A nanobody against ribosomal protein uL22

The target is uL22, a protein of the large ribosomal subunit, here from Planctomycetota. Its sequence, which may cover only one domain, is: MEYKSSYKYARISPRKARYVIDLVRGKSVNDALRILRLTHKRASYMVDKVIRAAVAAANENIDVDVESLYVKQALVDAGPTRKWQRPRPRGMSARILKRTSHISITLSEKTKNVDNQNR

The binder is a nanobody (VHH) that starts as: QVQLVESGGGLVQPGGSLRLSCAASGFTFSDYLMIWVRQAPGKGPEWIAYIYKRKAIYRDDSTKGRFTISRDNAKNTLYLQMTSLKPEDTALYYCARRDIYRADEEYRGPGTQVTVSS

Backbone model:
Amino acid sequence: MEYKSSYKYARISPRKARYVIDLVRGKSVNDALRILRLTHKRASYMVDKVIRAAVAAANENIDVDVESLYVKQALVDAGPTRKWQRPRPRGMSARILKRTSHISITLSEKTKNVDNQNR
Amino acid sequence: QVQLVESGGGLVQPGGSLRLSCAASGFTFSDYLMIWVRQAPGKGPEWIAYIYKRKAIYRDDSTKGRFTISRDNAKNTLYLQMTSLKPEDTALYYCARRDIYRADEEYRGPGTQVTVSS
């Protein structure tokens, strides 16, 4: 079973979001959440929200626990670029480009044949 | 339109209990992830617990031992039962609705103040 969630229109550049996403791709949910708590980046809060939403969907199934889930897929897509006028005390404004991102997470249950490790 | 209205806050002594309520309207309440969040002055928001359908998740074991999140889908109401309250629990408590497929889609209420002092 796969459990998906996303954070659309995140106010962070795709490069910065990918840095955080790369840290958690392929990790168990427990390891991913631990990594995010130690990663002091704005994107880590966004990714944390996405993972928790997907975990909530998985917990609807009484037989699923967090230890059985891992980050199977984690993607960052470029969102719309926002244009901004920077206020200047000296009366000269500057145009600033604010990039956005779409963050997508897919959690999956570990296969029984691969996850034979004793805990 | 989405509306969330919290109630049940107030002044309570350390060790006391409060039950917060969040009345929801304008959406199909049972379809959404519901969250209790608190924010103390000068601090960022801190999630406490969330519930989706029949499953509740708490920030940590100490929260789970003192706070209980629940929902009544027939009454469109979210609850937070708080016990063994401490001064550090003093904060504005608000509920939020989040879509499980779009974690960026979040609506919150204005909140209810909880003050724990002797």

The site combines a strand and the loop after it, from target Lys4 to Tyr9, with a helical surface running from Tyr45 to Glu60. In the starting model, the nanobody's CDR3 makes backbone hydrogen bonds with the strand, while CDR1, CDR2 and framework Trp47 lie against the helix. Numbering is sequential along each chain and follows no antibody scheme.

All structures here are predicted, and every binding outcome is computed from them rather than measured. Each mutant is built on and compared with the baseline, meaning the best design so far.

Applied to the starting baseline, R102W is predicted to strongly disfavor binding. Arg102, in the binder's CDR3, rests against target Lys8, and with tryptophan there the nanobody has no reliable placement. A rigid indole may fit poorly where a flexible chain lay, though there are no new contacts to check that against.

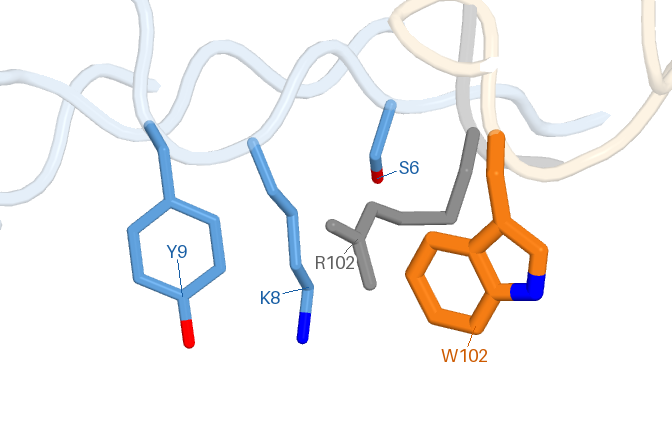
R102W beside target Ser6, Lys8 and Tyr9, with the old side chain in gray, the new one in orange and target residues in blue. Each close-up shows one of several predicted models, with close polar atoms joined by dashes; the text counts only contacts that most of the models share.

Computationally, the mutant carrying L33D/I57N/Y101L binds far less favorably than the baseline. In the binder, Leu33 of CDR1 packs against target Ala56, Ile57 of CDR2 grazes target Val55 and Asn59, and Tyr101 of CDR3 bonds through its backbone to target Ser6. The mutant cannot be placed with confidence. Putting polar groups at two hydrophobic positions could be responsible, but the three replacements cannot be separated.

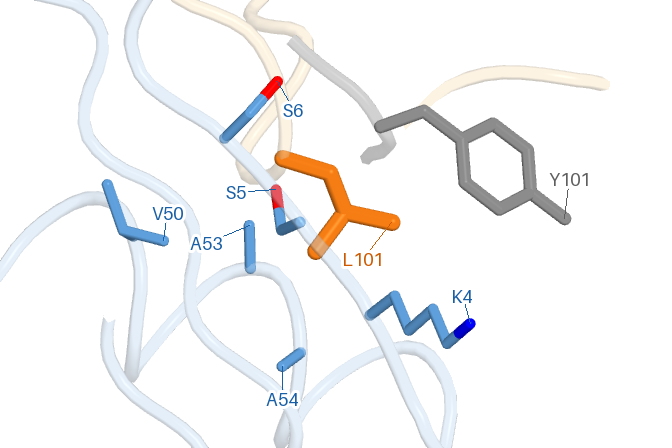
Y101L with target Lys4, Ser5, Ser6, Val50, Ala53 and Ala54.

The K55L/R102I/D104Y change badly hurts predicted binding. Binder Lys55, in CDR2, lies against target Asn59, and Arg102 against target Lys8. Asp104, in CDR3, contacts target Tyr7 and Lys8 and hydrogen-bonds to the Lys8 backbone. Exchanging all three charged side chains for more hydrophobic ones leaves no convincing complex, and no single replacement can be blamed.

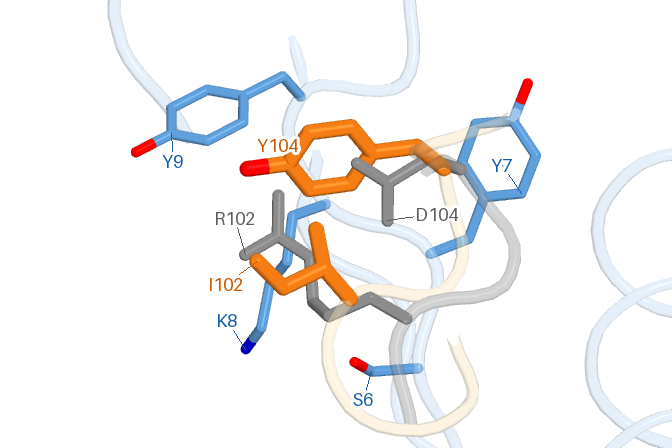
D104Y and R102I alongside target Ser6, Tyr7, Lys8 and Tyr9.

When you put Y50K into the binder, predicted affinity falls sharply. Tyr50, in CDR2, lies across target Arg52 and Ala56 and donates a hydrogen bond to the Arg52 backbone. Lysine would bring a positive charge next to that arginine, which may be why the mutant finds no dependable pose.

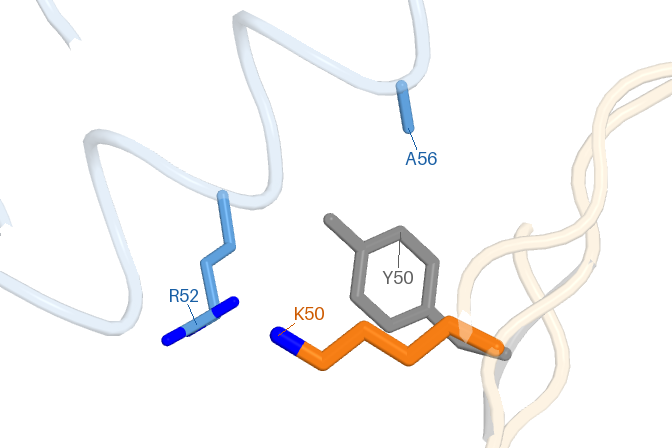
Y50K next to target Arg52 and Ala56.

Applied to the baseline, R98Q favors binding in the model. Arg98 of CDR3 presses against target Lys49, placing two positive charges together, whereas the neutral glutamine hydrogen-bonds to the Lys49 backbone. Elsewhere, binder Pro45 now meets target Tyr45, binder Trp47 bonds to target Asp48, and the binder's Tyr101 backbone bonds to target Ser5. Relief of repulsion probably lets the wider interface settle. This mutant becomes the baseline.

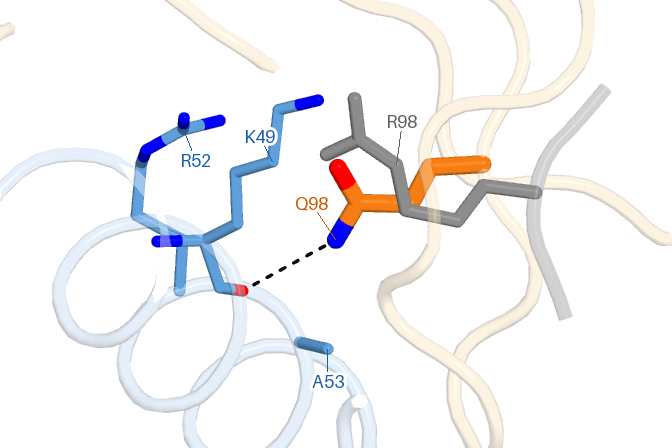
R98Q with target Lys49, Arg52 and Ala53.

Computationally, the binder carrying R59H binds less favorably than this new baseline. Arg59, in CDR2, lies against target Arg37, another pairing of like charges, but histidine makes no lasting contact in its place. Binder Trp47 trades its hydrogen bond to target Asp48 for packing against Tyr45, binder Lys55 moves its hydrogen bond from the target's Val64 backbone to Asn59, and binder Ile57 meets target Ala56. The lost contact and the rearrangement seem to cost more than the charge relief returns.

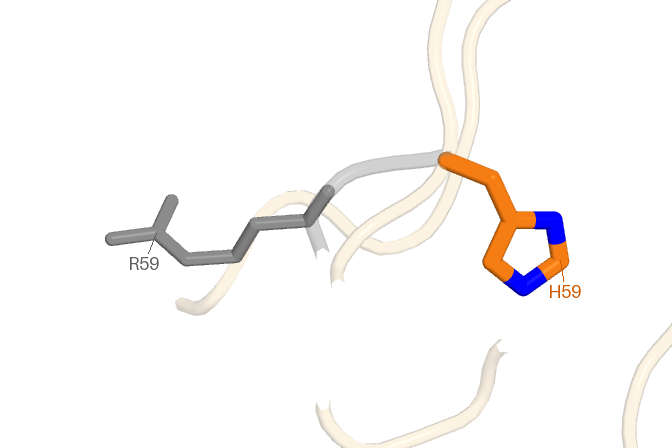
R59H, with no target residue near enough to be drawn.

The L33A/Q98R/E105R change is predicted to hurt binding severely. It shortens the binder side chain that covers target Ala56, gives up the Gln98 bond to the target's Lys49 backbone, and reverses the charge of CDR3 Glu105, which has no steady partner on the target. No trustworthy pose results. Arginine has already proved the poorer option at 98 in the model, but its share of this loss is unknown.

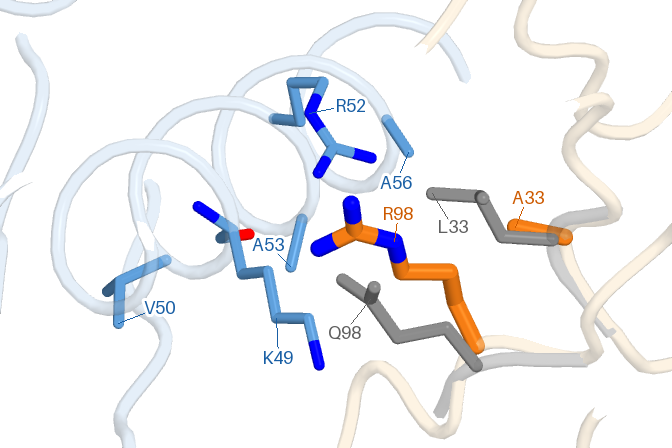
Q98R and L33A with target Lys49, Val50, Arg52, Ala53 and Ala56.

When you put R59N into the binder, modelled affinity falls. Like histidine, asparagine loses touch with target Arg37, and the hydrogen bonds from binder Trp47 to target Asp48 and from binder Lys55 to the target's Val64 backbone go too. Lys55 gains a salt bridge to target Asp63, while binder Trp47 and Ile57 pick up target Tyr45 and Ala56, respectively. Removing this like-charge pair is apparently not enough by itself.

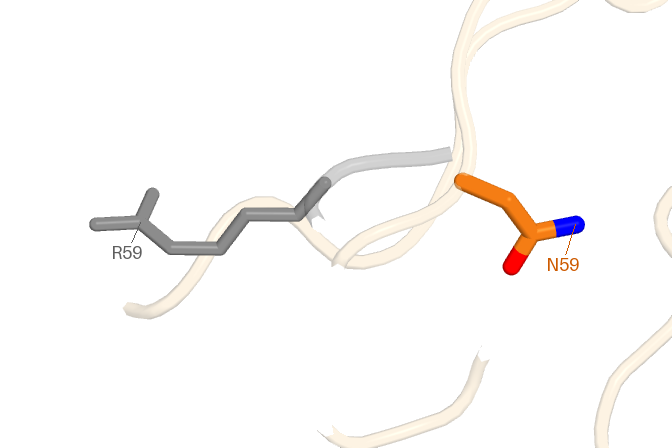
R59N, with no target residue close enough to appear.

Applied to the baseline, D104I is expected to disfavor binding heavily. Binder Asp104 sits against target Tyr7 and Lys8 and accepts a hydrogen bond from the Lys8 backbone. An isoleucine side chain offers neither that bond nor a negative charge near the lysine, which plausibly explains why the model can no longer seat the nanobody with confidence.

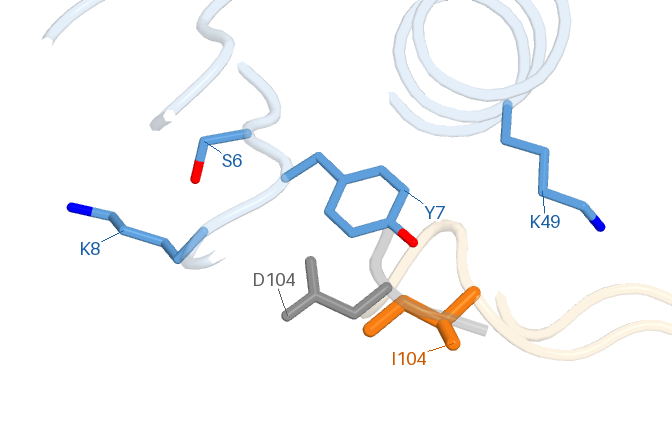
D104I among target Ser6, Tyr7, Lys8 and Lys49.

Computationally, the mutant carrying I35T/Y50Q/R59G binds more favorably than the baseline. In that baseline, binder Tyr50 only packs against target Arg52. Gln50 keeps the packing and hydrogen-bonds to both the arginine's side chain and its backbone, as suits an amide that can donate and accept. Gly59 removes the charge beside target Arg37 and hardly reaches it, and Thr35 in CDR1 only brushes Arg52, as isoleucine did. Binder Ile57 gains packing against target Val55, while Gln98 loses its bond to the target's Lys49 backbone. The Gln50 bonds are an attractive explanation, but no mutant isolates them. All three replacements join R98Q in the baseline.

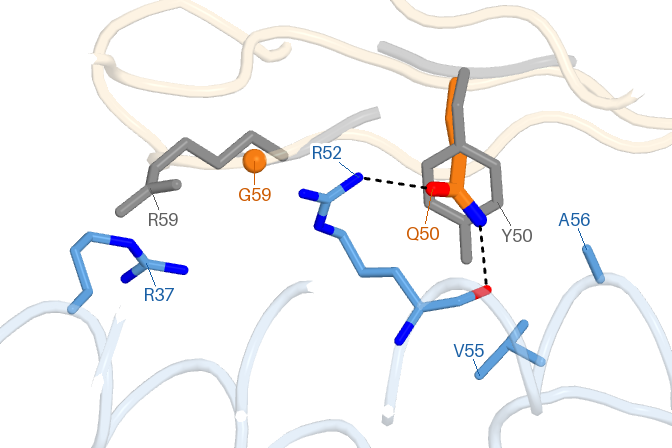
Y50Q and R59G with target Arg37, Arg52, Val55 and Ala56.

The Q50W/Y52K/R102E change greatly hurts computed binding. It removes the Gln50 amide that engages target Arg52, the CDR2 Tyr52 that packs against target Ala56 and Glu60 and hydrogen-bonds to the latter, and the Arg102 that lies against target Lys8. On paper, the new lysine and glutamate complement Glu60 and Lys8, yet no credible complex forms. Charge matching seems unable to make up for the combined changes in shape and hydrogen bonding.

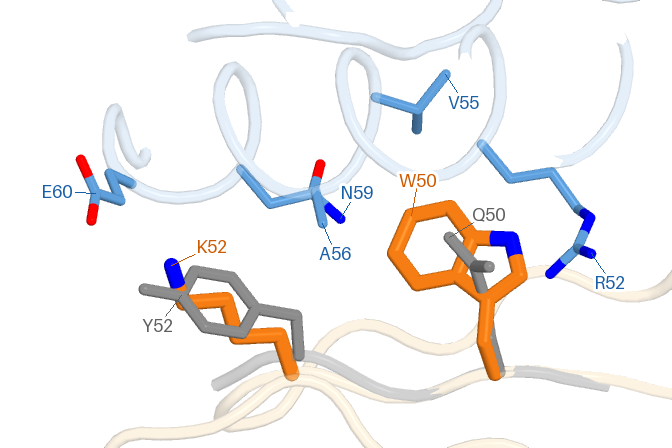
Q50W and Y52K with target Arg52, Val55, Ala56, Asn59 and Glu60.

When you put A103F into the binder, predicted affinity drops. Ala103, in CDR3, pairs backbone to backbone with target Ser6 and tucks against target Lys49 and Val50. Phenylalanine touches more, adding target Tyr7 and Ala53, but that backbone pairing disappears, as does the bond from the binder's Ile100 backbone to target Ser5. Binder Leu33 and Pro45 also leave target Ala56 and Tyr45. In exchange, framework Glu46 forms a salt bridge with target Arg37, and Trp47 contacts Arg37 and the target's own Leu33. The ring appears to lever the nanobody into a different position at the expense of strand pairing.

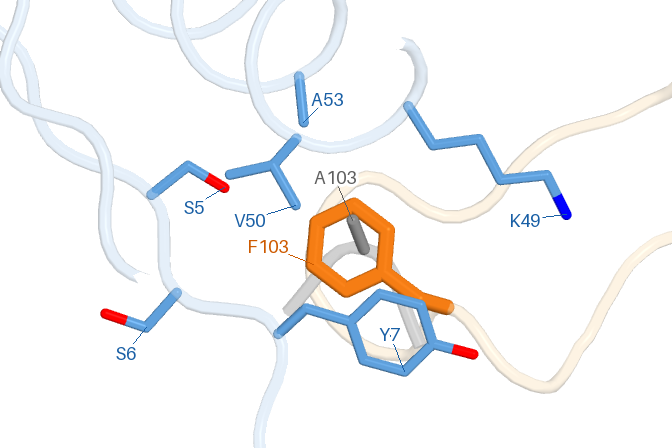
A103F with target Ser5, Ser6, Tyr7, Lys49, Val50 and Ala53.

Applied to the baseline, L33Y strongly disfavors modelled binding. Tyrosine keeps the leucine's contact with target Ala56 and adds one with Ala53, so the contacts do not explain the loss. A longer aromatic side chain with a polar tip may simply be hard to accommodate against this helix.

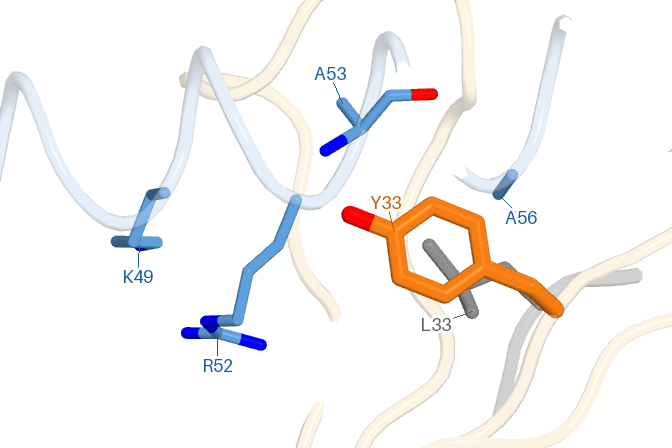
L33Y facing target Lys49, Arg52, Ala53 and Ala56.

Computationally, the binder carrying D104N compares unfavorably with the baseline. Asparagine preserves the packing against target Tyr7 and Lys8 and the hydrogen bond to the Lys8 backbone, but binder Arg102 loses its contact with Lys8. Since the shape hardly changes, the negative charge probably matters, perhaps by offsetting the positive charges of Arg102 and Lys8. The loss is milder than with isoleucine, which lacks the hydrogen-bonding group as well.

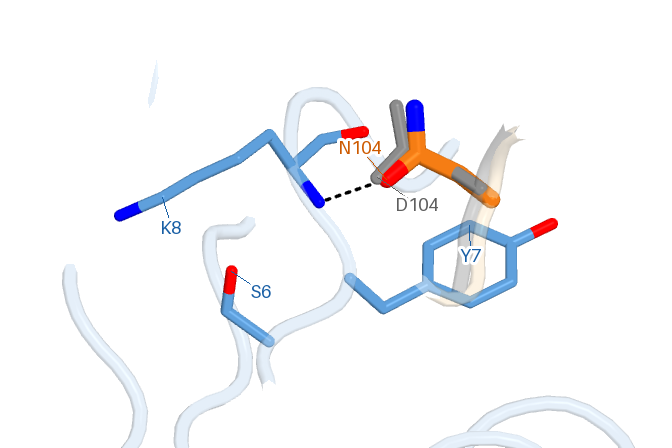
D104N beside target Ser6, Tyr7 and Lys8.

The Q98R change hurts predicted binding. In this baseline, binder Gln98 hydrogen-bonds to target Arg52, and arginine gives that up to sit beside target Lys49 again. The binder also loses the Trp47 bond to target Asp48, the Gln50 bond to the Arg52 side chain, and the Ile100 packing against target Ala56. Glutamine thus beats arginine in two backgrounds, which supports the idea that repulsion here unsettles neighboring contacts.

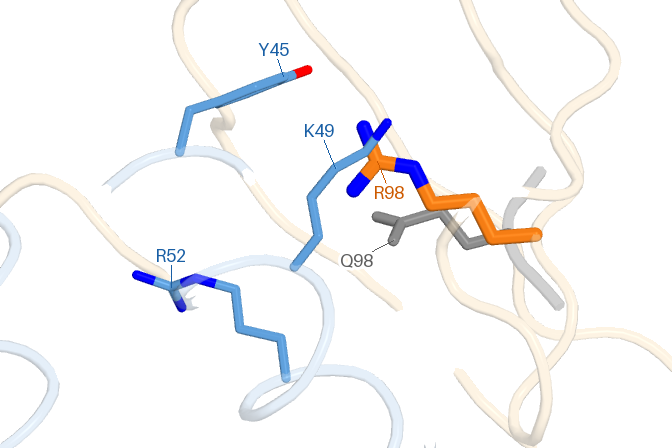
Q98R with target Tyr45, Lys49 and Arg52.

When you put L33D into the binder, expected affinity falls steeply. Leucine gives target Ala56 a nonpolar partner, and with aspartate the nanobody has no well-defined pose. A short, charged side chain would likely lose that packing and be costly to shield from water. Unlike the earlier triple mutant, this one shows that the replacement is damaging on its own.

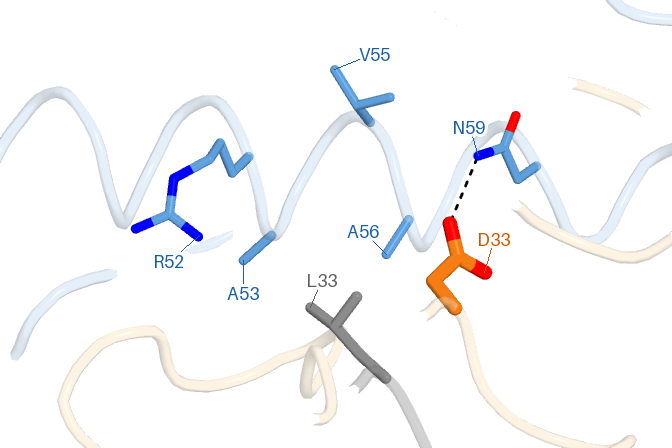
L33D with target Arg52, Ala53, Val55, Ala56 and Asn59.

The best design overall carries I35T/Y50Q/R59G/R98Q. It is predicted to bind far better than the starting nanobody, and its interface is modelled with confidence. Its sequence is: QVQLVESGGGLVQPGGSLRLSCAASGFTFSDYLMTWVRQAPGKGPEWIAQIYKRKAIYGDDSTKGRFTISRDNAKNTLYLQMTSLKPEDTALYYCARQDIYRADEEYRGPGTQVTVSS

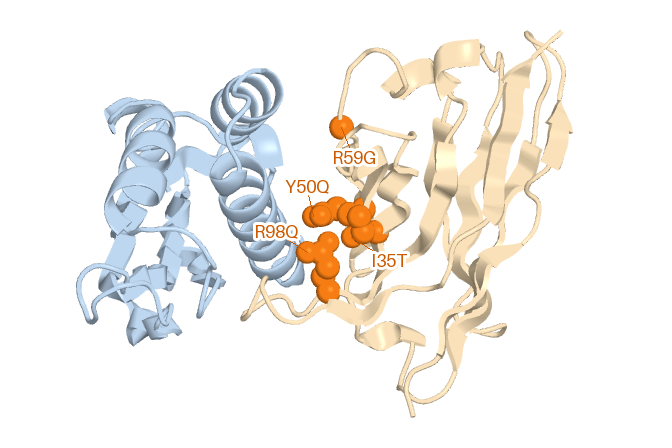
The whole final complex, with the target in pale blue, the binder in pale orange and the side chains that differ from the start as orange spheres.

The predictions favor a binder that holds the target's strand and helix together. Along the strand, the backbone of binder residues 100, 101 and 103 bonds to target Ser5 and Ser6, and a small alanine at 103 preserves that arrangement. Position 104 does best with aspartate, a negatively charged acceptor for the target's Lys8 backbone, with the flexible Arg102 alongside.

On the helix, the models favor leucine at binder position 33 over target Ala56, and neutral amides at 50 and 98 around target Arg52, with the evidence cleanest for 98. Supporting contacts, binder residue first, run from Pro45 to Tyr45, Trp47 to Asp48, Tyr52 to Glu60, Lys55 to Asn59 and Ile57 to Val55. Binder Glu106 and Asp60 add salt bridges to target Lys49 and Arg37, respectively.

The predictions argue against positive charge at binder positions 50 and 98, aspartate or tyrosine at 33, large aromatics at 102 and 103, and loss of the carboxylate at 104. At 59, histidine and asparagine fare worse than arginine, and glycine is supported only in combination. Extra contacts are not favored when they come at the cost of the backbone pairing with the strand.